# Fitting a nanobody to the greasy and acidic surface of RraB

One site on the ribonuclease E inhibitor RraB from Antarcticibacterium poses a mixed chemical problem. A helix rich in leucine lies beside strands carrying aromatic and acidic side chains, followed by a largely polar tail. A binder has to cover the oily surface while satisfying the polar groups it takes out of water.

All structures and binding outcomes here came from computation, not experiment.

Target sequence, possibly a single domain: MKYLNRIVISLFKSLGGNMMEKHPITHWFYFQEKKDLLKFEVHMNQIGFSTMGKDLERKSANDKFLLIVGRVEKLNEDSINFDTEDFIEIAAEYRGEYDGWETQIDN

Starting nanobody: QVQLQESGGGLVQPGGSLRLSCAASGSISDTDIVGWYRQAPGKQREPVAISLNRGGTLYAEPVKGRFTISRDNAQNKVYLQMNSLKPEDTAVYYCWLLDVDLEEESWGQGTQVTVSS

Predicted complex (target, then binder):
Amino acid sequence: MKYLNRIVISLFKSLGGNMMEKHPITHWFYFQEKKDLLKFEVHMNQIGFSTMGKDLERKSANDKFLLIVGRVEKLNEDSINFDTEDFIEIAAEYRGEYDGWETQIDN
Amino acid sequence: QVQLQESGGGLVQPGGSLRLSCAASGSISDTDIVGWYRQAPGKQREPVAISLNRGGTLYAEPVKGRFTISRDNAQNKVYLQMNSLKPEDTAVYYCWLLDVDLEEESWGQGTQVTVSS
């Protein structure tokens, strides 16, 4: 995951992105059980993330429940690397899967 | 290795539009990152528009609001809609794909876009 994080951040810089500004960043999680997703959501909200999307109908690409959480933060490689590794571990505690992050920067 | 082939370049007047297409020889995965680079005469190749794997897009500042990248993974196609073209958009445009799983880049041969009166 560190390789992908570095590449995306490098692309953002090369395109003239402002590394001194905060940007919305979303994190994507999949769960087999709705109850585990809902417990995980509460935890993530408590540590400062907002729910950006939720699919409890189980018709996501992998036939799993989807949770998307996000916050506004700087695109800092060390912080993103720490967070992504931490999210893999936290998601696993709730029987979930961390699928990665993306920035939502539209024109 | 995926092979990429661009099409849709040409000569257009300022203010005109072009749509570039990129055909991939293999499947474009949902996890792949795809995009367009350009190289103007006497300049280094630079990224123009990037499509991330979850629908996020990144654009170079000079093209924001004028260019739109899109992808059709089912058809193995990447597109660049170029509107309100300016002479400074004159360049060879290259399709680019990063296979995230293999950590491999693929490049097209390029298509010339010329914006001139």
């Amino acid at each position: 995951m560190k390789y992908l994080n570095r590449i995306v951040i490098s692309l953002f810089k090369s395109l003239g992105g402002n590394m001194m500004e905060k940007h919305p960043i979303t994190h994507w999680f999949y769960f087999q059980e709705k109850k585990d997703l809902l417990k995980f959501e509460v935890h993530m909200n408590q540590i400062g993330f907002s729910t950006m999307g939720k699919d409890l109908e189980r018709k996501s690409a992998n036939d799993k429940f989807l949770l998307i959480v996000g916050r506004v933060e700087k695109l800092n490689e060390d912080s993103i690397n720490f967070d992504t590794e931490d999210f893999i571990e936290i998601a696993a505690e709730y029987r979930g899967e961390y699928d990665g992050w993306e920035t939502q920067i539209d024109n | 290795q995926v092979q990429l082939q661009e099409s849709g370049g040409g000569l257009v007047q300022p203010g005109g539009s072009l749509r570039l297409s990129c055909a991939a020889s293999g499947s474009i995965s949902d996890t792949d990152i795809v995009g367009w680079y350009r190289q103007a005469p006497g300049k280094q190749r630079e990224p123009v528009a990037i499509s991330l794997n979850r629908g996020g897009t990144l654009y170079a500042e000079p093209v924001k609001g004028r260019f739109t990248i899109s992808r059709d993974n089912a058809q193995n196609k990447v597109y660049l809609q170029m509107n309100s073209l300016k002479p400074e958009d004159t360049a060879v445009y290259y399709c680019w794909l990063l296979d995230v799983d293999l950590e491999e880049e693929s490049w097209g041969q390029g298509t010339q876009v010329t914006v001139s009166s």

Numbering runs sequentially along each chain, without an antibody scheme. Every substitution was in the nanobody, and each variant was built on and compared with the baseline, the best design up to that point.

At the start, the nanobody's CDR2 reached the target's helix, strands and tail. CDR3 lay along the helix, and the framework touched both helix and tail.

## Variant 1

Relative to the starting design, the variant with arginine 54 to tyrosine, leucine 58 to phenylalanine and tyrosine 59 to phenylalanine was predicted to bind far worse. No reliable pose emerged. These CDR2 changes removed Arg54's salt bridge to target Asp99 and enlarged the residue resting on target Phe12, Leu15 and Ile105. Either could have hurt.

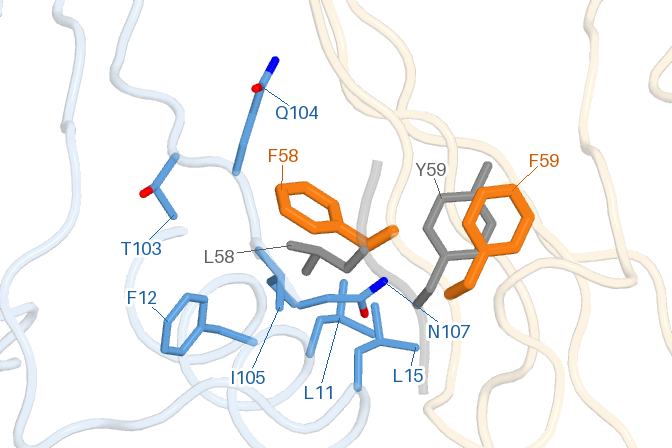
Leucine 58 and tyrosine 59 to phenylalanine near target Phe12, Leu15 and Asn107, with old side chains gray, new ones orange and target residues blue. These views use one predicted model apiece and draw its polar contacts as dashes; the text counts only contacts that most of the models share.

## Variant 2

In silico, threonine 57 to tyrosine, leucine 58 to valine and glutamate 103 to serine lowered affinity. The binder's placement was uncertain. Valine may have been too short for the patch Leu58 covered, and serine too short to replace CDR3's Glu103 against target Tyr3.

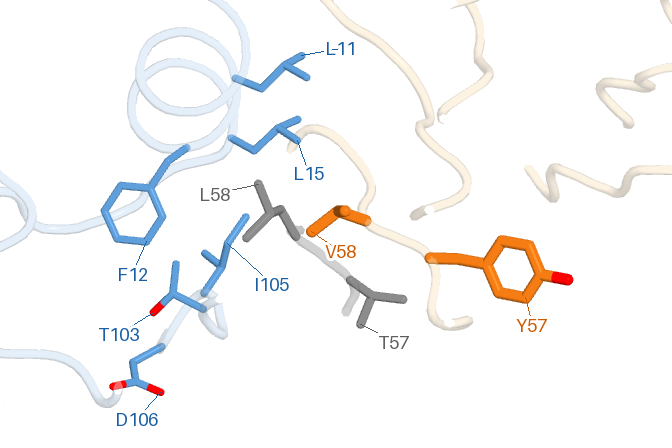
Leucine 58 to valine and threonine 57 to tyrosine beside target Phe12, Leu15 and Ile105.

## Variant 3

The prediction for glycine 55 to serine with tyrosine 59 to histidine was that binding went down. Ser55 hydrogen-bonded to the backbone of target Thr103, and His59 made a backbone hydrogen bond to target Asn107. However, the binder's Leu52 left target Val8, and Arg54 lost its packing and backbone bond with target Asp99. The new bonds apparently did not repay those losses.

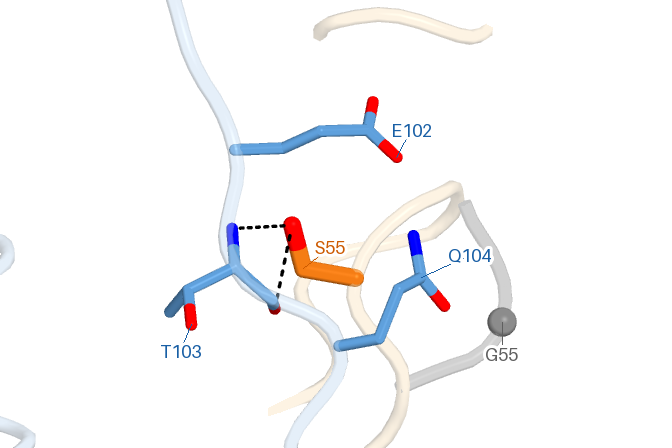
Glycine 55 to serine near target Glu102 and Thr103, with the old binder overlaid on the new pose.

## Variant 4

Tyrosine 59 to phenylalanine, valine 100 to isoleucine and glutamate 103 to aspartate were expected to make a far looser binder, with no dependable modelled pose. The original residues had rested on target Asn107, Leu4 and Tyr3, respectively. Those contacts do not explain why such conservative changes cost so much.

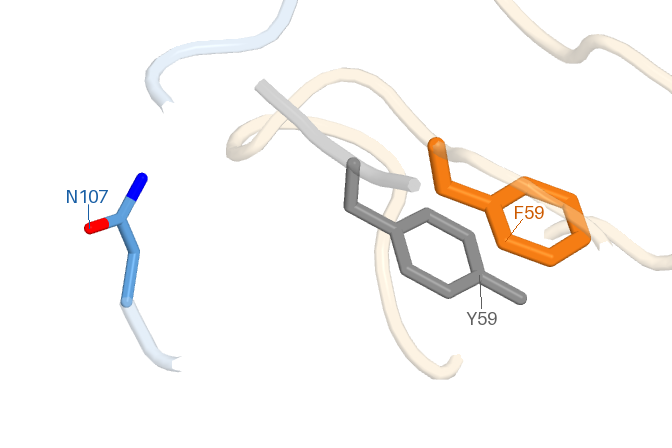
Tyrosine 59 to phenylalanine beside target Asn107.

## Variant 5

With threonine 57 to leucine and tryptophan 96 to asparagine in place, predicted binding fell. Leu57, like the threonine, only grazed the target's tail. In CDR3, Trp96 had covered target Leu11, whereas the small, polar asparagine held no lasting contact. Losing that hydrophobic cover was the likelier cause.

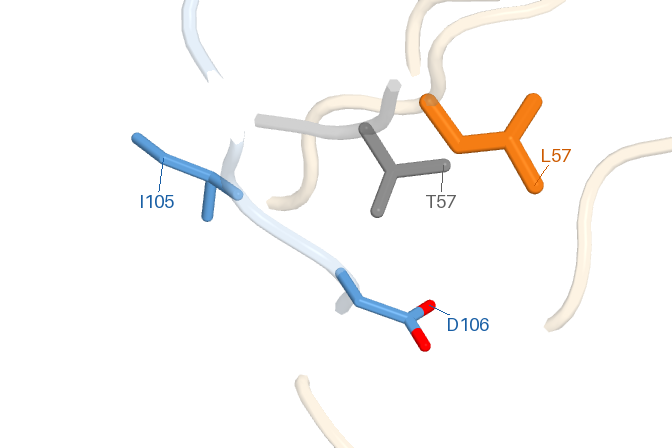
Threonine 57 to leucine near target Ile105 and Asp106.

## Variant 6

As for arginine 54 to isoleucine, glycine 56 to leucine and leucine 58 to isoleucine, the variant was predicted to bind far worse. It had no convincing pose. Isoleucine could not reproduce Arg54's charge pairing, and leucine added bulk where Gly56's backbone had bonded to target Glu102.

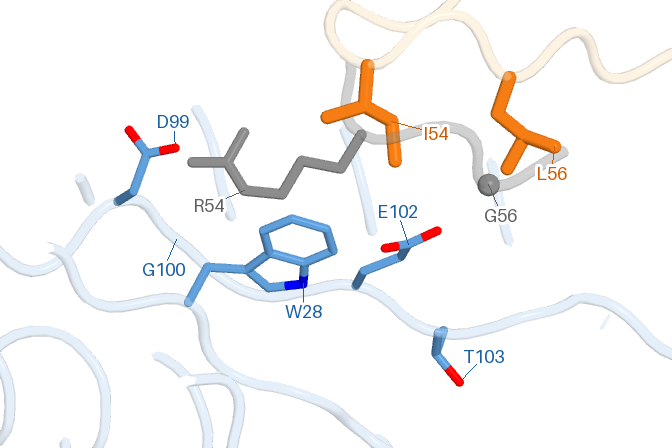
Arginine 54 to isoleucine and glycine 56 to leucine near target Trp28, Asp99 and Glu102.

## Variant 7

Against the baseline, the variant with arginine 54 to lysine and leucine 58 to valine was predicted to bind worse, and the pose was unresolved. Lysine kept the charge but lacked the flat guanidinium group that suits both a carboxylate and a ring like target Trp28. The shortened residue 58 could equally have been responsible.

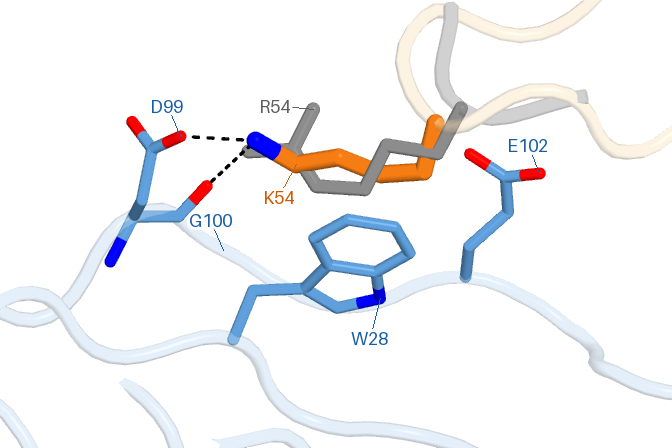
Arginine 54 to lysine beside target Trp28, Asp99 and Glu102.

## Variant 8

In silico, asparagine 53 to leucine with leucine 102 to threonine raised affinity greatly. In CDR2, Asn53 had merely brushed target Glu102. Leu53 packed against target Leu4 and made a backbone hydrogen bond to that glutamate, joining helix to strand.

The binder's neighboring residues gained too: Arg54 bonded to the backbone of target Trp101, Thr57 paired backbones with target Ile105, and Leu58 reached target Gln104. Binder position 102, in CDR3, had no steady contact before or after, so Leu53 was the more plausible contributor, though it was never tried alone. Both substitutions entered the baseline.

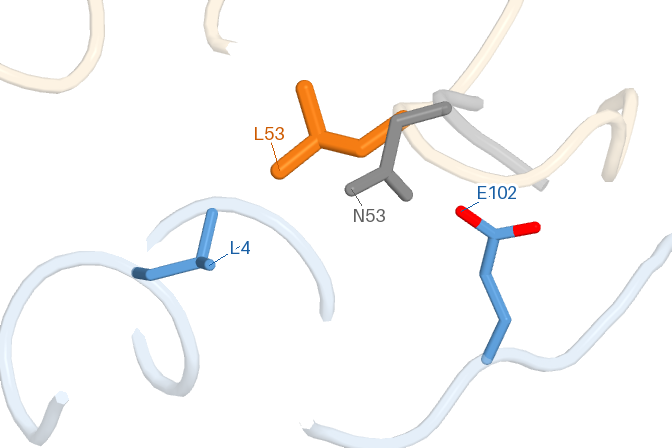
Asparagine 53 to leucine with target Leu4 and Glu102.

## Variant 9

The computed call for glycine 55 to arginine, glycine 56 to alanine and leucine 58 to tryptophan was that binding went sharply down. No trustworthy pose appeared. Both glycines had made backbone bonds to target Glu102, and Leu58 had nestled between the target's helix and tail. Added bulk at any of these positions might have disturbed the fit.

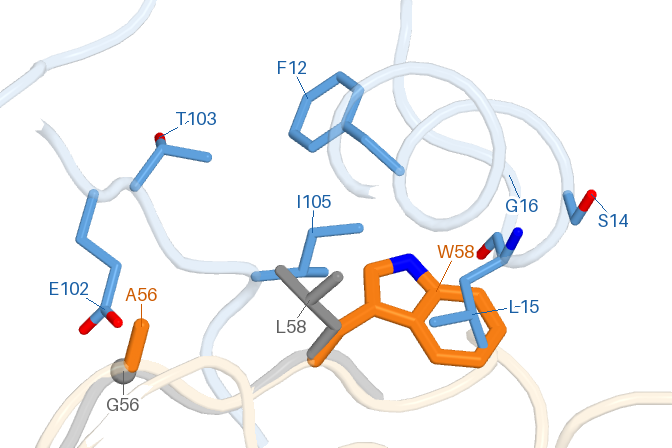
Leucine 58 to tryptophan and glycine 56 to alanine near target Phe12, Leu15 and Glu102, with the variant overlaid on the baseline pose.

## Variant 10

Leucine 52 to tyrosine, leucine 58 to tryptophan and glutamate 103 to aspartate were expected to loosen binding greatly, and the modelled pose was in doubt. Leu52 had lain against target Val8 and Glu102. Trp58 was shared with the previous variant, suggesting that its ring was too large for the space beside target Phe12 and Leu15.

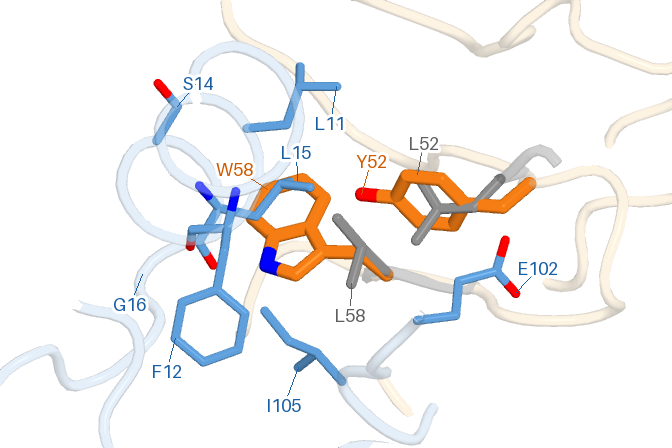
Leucine 58 to tryptophan and leucine 52 to tyrosine near target Phe12, Leu15 and Glu102, with the variant overlaid on the baseline pose.

## Variant 11

With aspartate 32 to asparagine, glycine 56 to leucine and threonine 57 to alanine in place, predicted binding fell steeply. Position 32, in CDR1, stayed out of the interface. The backbone bonds from binder positions 53 and 56 to target Glu102 disappeared, as did Thr57's pairing with target Ile105. The bulky leucine may have pushed CDR2 off the strand.

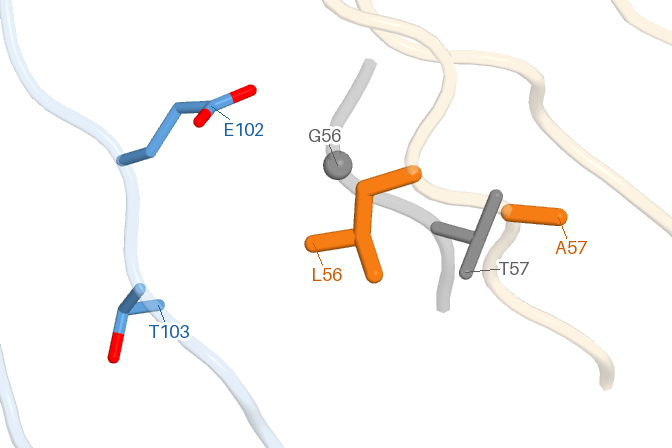
Glycine 56 to leucine and threonine 57 to alanine near target Glu102 and Thr103.

## Variant 12

The variant with isoleucine 33 to leucine, glycine 56 to glutamate and threonine 57 to tyrosine was predicted to bind far worse. Position 33, in CDR1, still only skimmed the helix. Glu56 traded a backbone bond for a close approach to target Glu102, where the negative charges presumably repelled. Tyr57 lost the pairing with target Ile105.

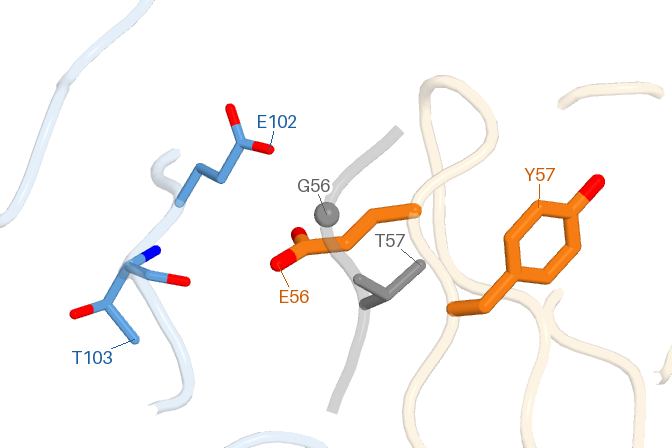
Glycine 56 to glutamate and threonine 57 to tyrosine near target Glu102 and Thr103.

## Variant 13

Compared with the baseline, arginine 54 to histidine, glycine 55 to asparagine and tryptophan 96 to isoleucine gave far weaker computed binding. No pose was well supported. Short and mostly neutral, histidine seemed a poor stand-in for Arg54 at target Asp99, and isoleucine offered target Leu11 less surface than Trp96 had.

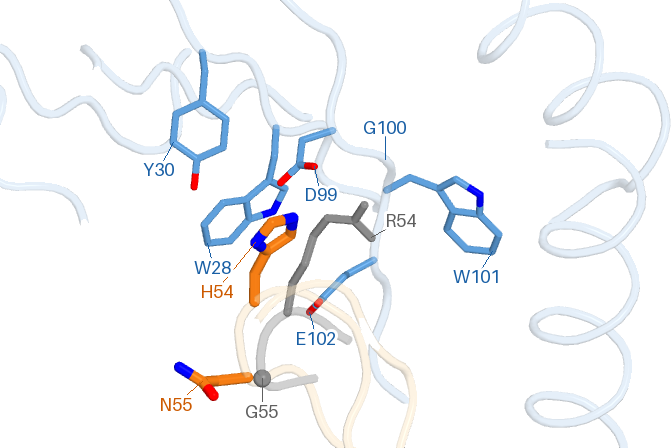
Arginine 54 to histidine and glycine 55 to asparagine near target Trp28, Asp99 and Glu102.

## Variant 14

In silico, arginine 54 to methionine, leucine 58 to tyrosine and glutamate 103 to valine lowered affinity greatly. The binding geometry remained unclear. Methionine offered a long chain but no charge for target Asp99, while tyrosine again put a ring in Leu58's place.

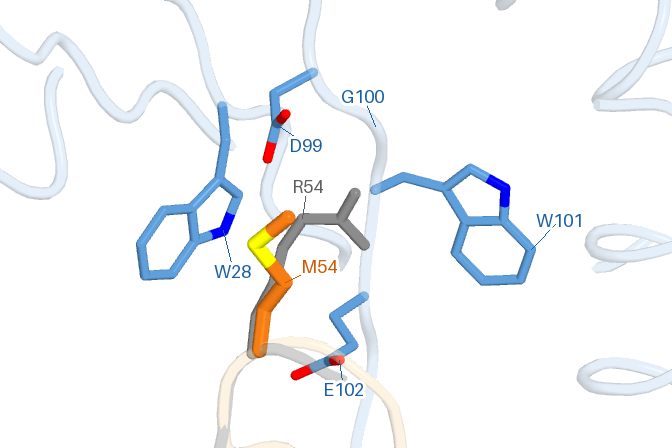
Arginine 54 to methionine near target Trp28 and Asp99, with the variant overlaid on the baseline pose.

## Variant 15

The prediction for leucine 52 to phenylalanine, leucine 58 to threonine and tyrosine 59 to glutamate was that binding went down. The pose shifted, and Phe52 scarcely reached target Val8. Thr58 kept target Leu15 and Ile105 but gave up Leu11, Phe12 and Gln104. Glu59 lost the tyrosine's hold on target Ile105 and Asn107. Extra CDR3 packing on the helix apparently could not compensate.

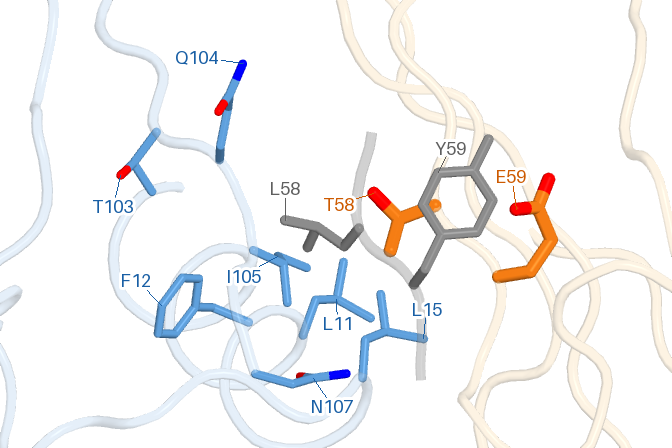
Leucine 58 to threonine and tyrosine 59 to glutamate near target Phe12, Leu15, Ile105 and Asn107.

## Variant 16

Glycine 56 to alanine with leucine 98 to isoleucine likely made a looser binder in the model. In CDR3, residue 98 exchanged target Ile7 for Tyr3 and Leu4. Ala56 made no lasting contact, and the binder's Leu52 and Leu53 also let go of target Glu102. A weakened CDR2 grip was a plausible cause.

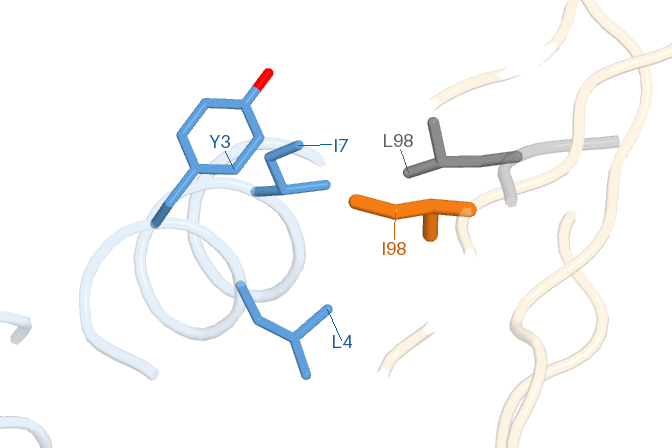
Leucine 98 to isoleucine beside target Tyr3, Leu4 and Ile7.

## Variant 17

With leucine 52 to tyrosine, glycine 55 to arginine and glycine 56 to alanine in place, predicted binding rose. Tyr52 kept the packing on target Val8 and added a hydrogen bond to the backbone of target Trp101. Ala56 rested on target Glu102.

Arg55 took over target Trp28 from Arg54, hydrogen-bonded to target Tyr30 and formed a salt bridge with target Asp99. These gains seemingly outweighed the lost backbone bonds to target Glu102.

Each substitution had appeared in a losing variant, so context mattered. Variants 9 and 10 had also carried Trp58, which strengthened the suspicion against it. All three substitutions were kept.

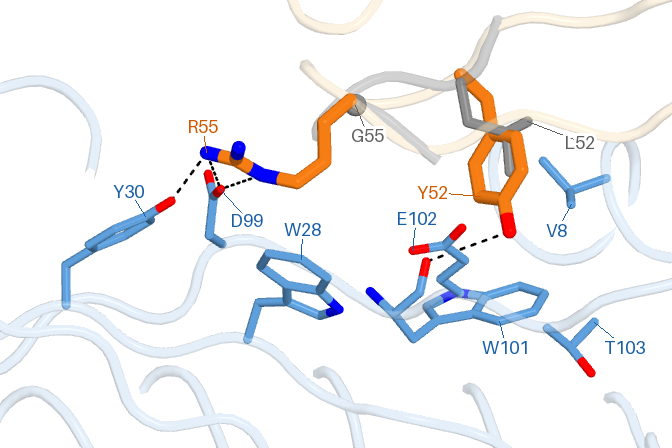
Leucine 52 to tyrosine and glycine 55 to arginine near target Val8, Trp28, Tyr30, Asp99 and Trp101, with the old binder overlaid on the new pose.

## What this target wants

Variant 17 was the best design overall, carrying Tyr52, Leu53, Arg55, Ala56 and Thr102. It was predicted to bind far better than the start, with a confidently modelled interface.

Final nanobody: QVQLQESGGGLVQPGGSLRLSCAASGSISDTDIVGWYRQAPGKQREPVAISYLRRATLYAEPVKGRFTISRDNAQNKVYLQMNSLKPEDTAVYYCWLLDVDTEEESWGQGTQVTVSS

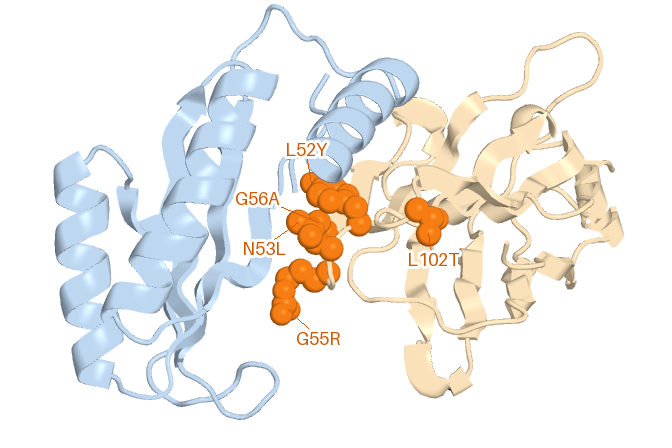
The final complex, with the target pale blue, the binder pale orange and side chains that differ from the start as orange spheres.

The predictions favored hydrophobic cover for the target's helix, supplied by the binder's Ile33, Pro47, Ile50, Leu53, Trp96, Leu98 and Val100. They also favored leucine at binder position 58, bridging helix and tail. Every variant that replaced it lost ground, although always alongside other substitutions.

At the target's strands, the predictions favored arginines at binder positions 54 and 55 facing target Asp99, and a tyrosine at 52 able to both pack and hydrogen-bond. Position 56 did best small, as glycine or, with Tyr52 and Arg55, alanine. At the edges, the binder's Glu103 lay on target Tyr3, and framework Lys64 paired with target Asp106.

The predictions argued against removing the binder's Arg54, shrinking Trp96, putting a ring at 58, or placing bulk or negative charge at 56 beside target Glu102. Variants replacing the binder's Thr57, Tyr59 or Glu103 also fared worse, though none isolated those changes.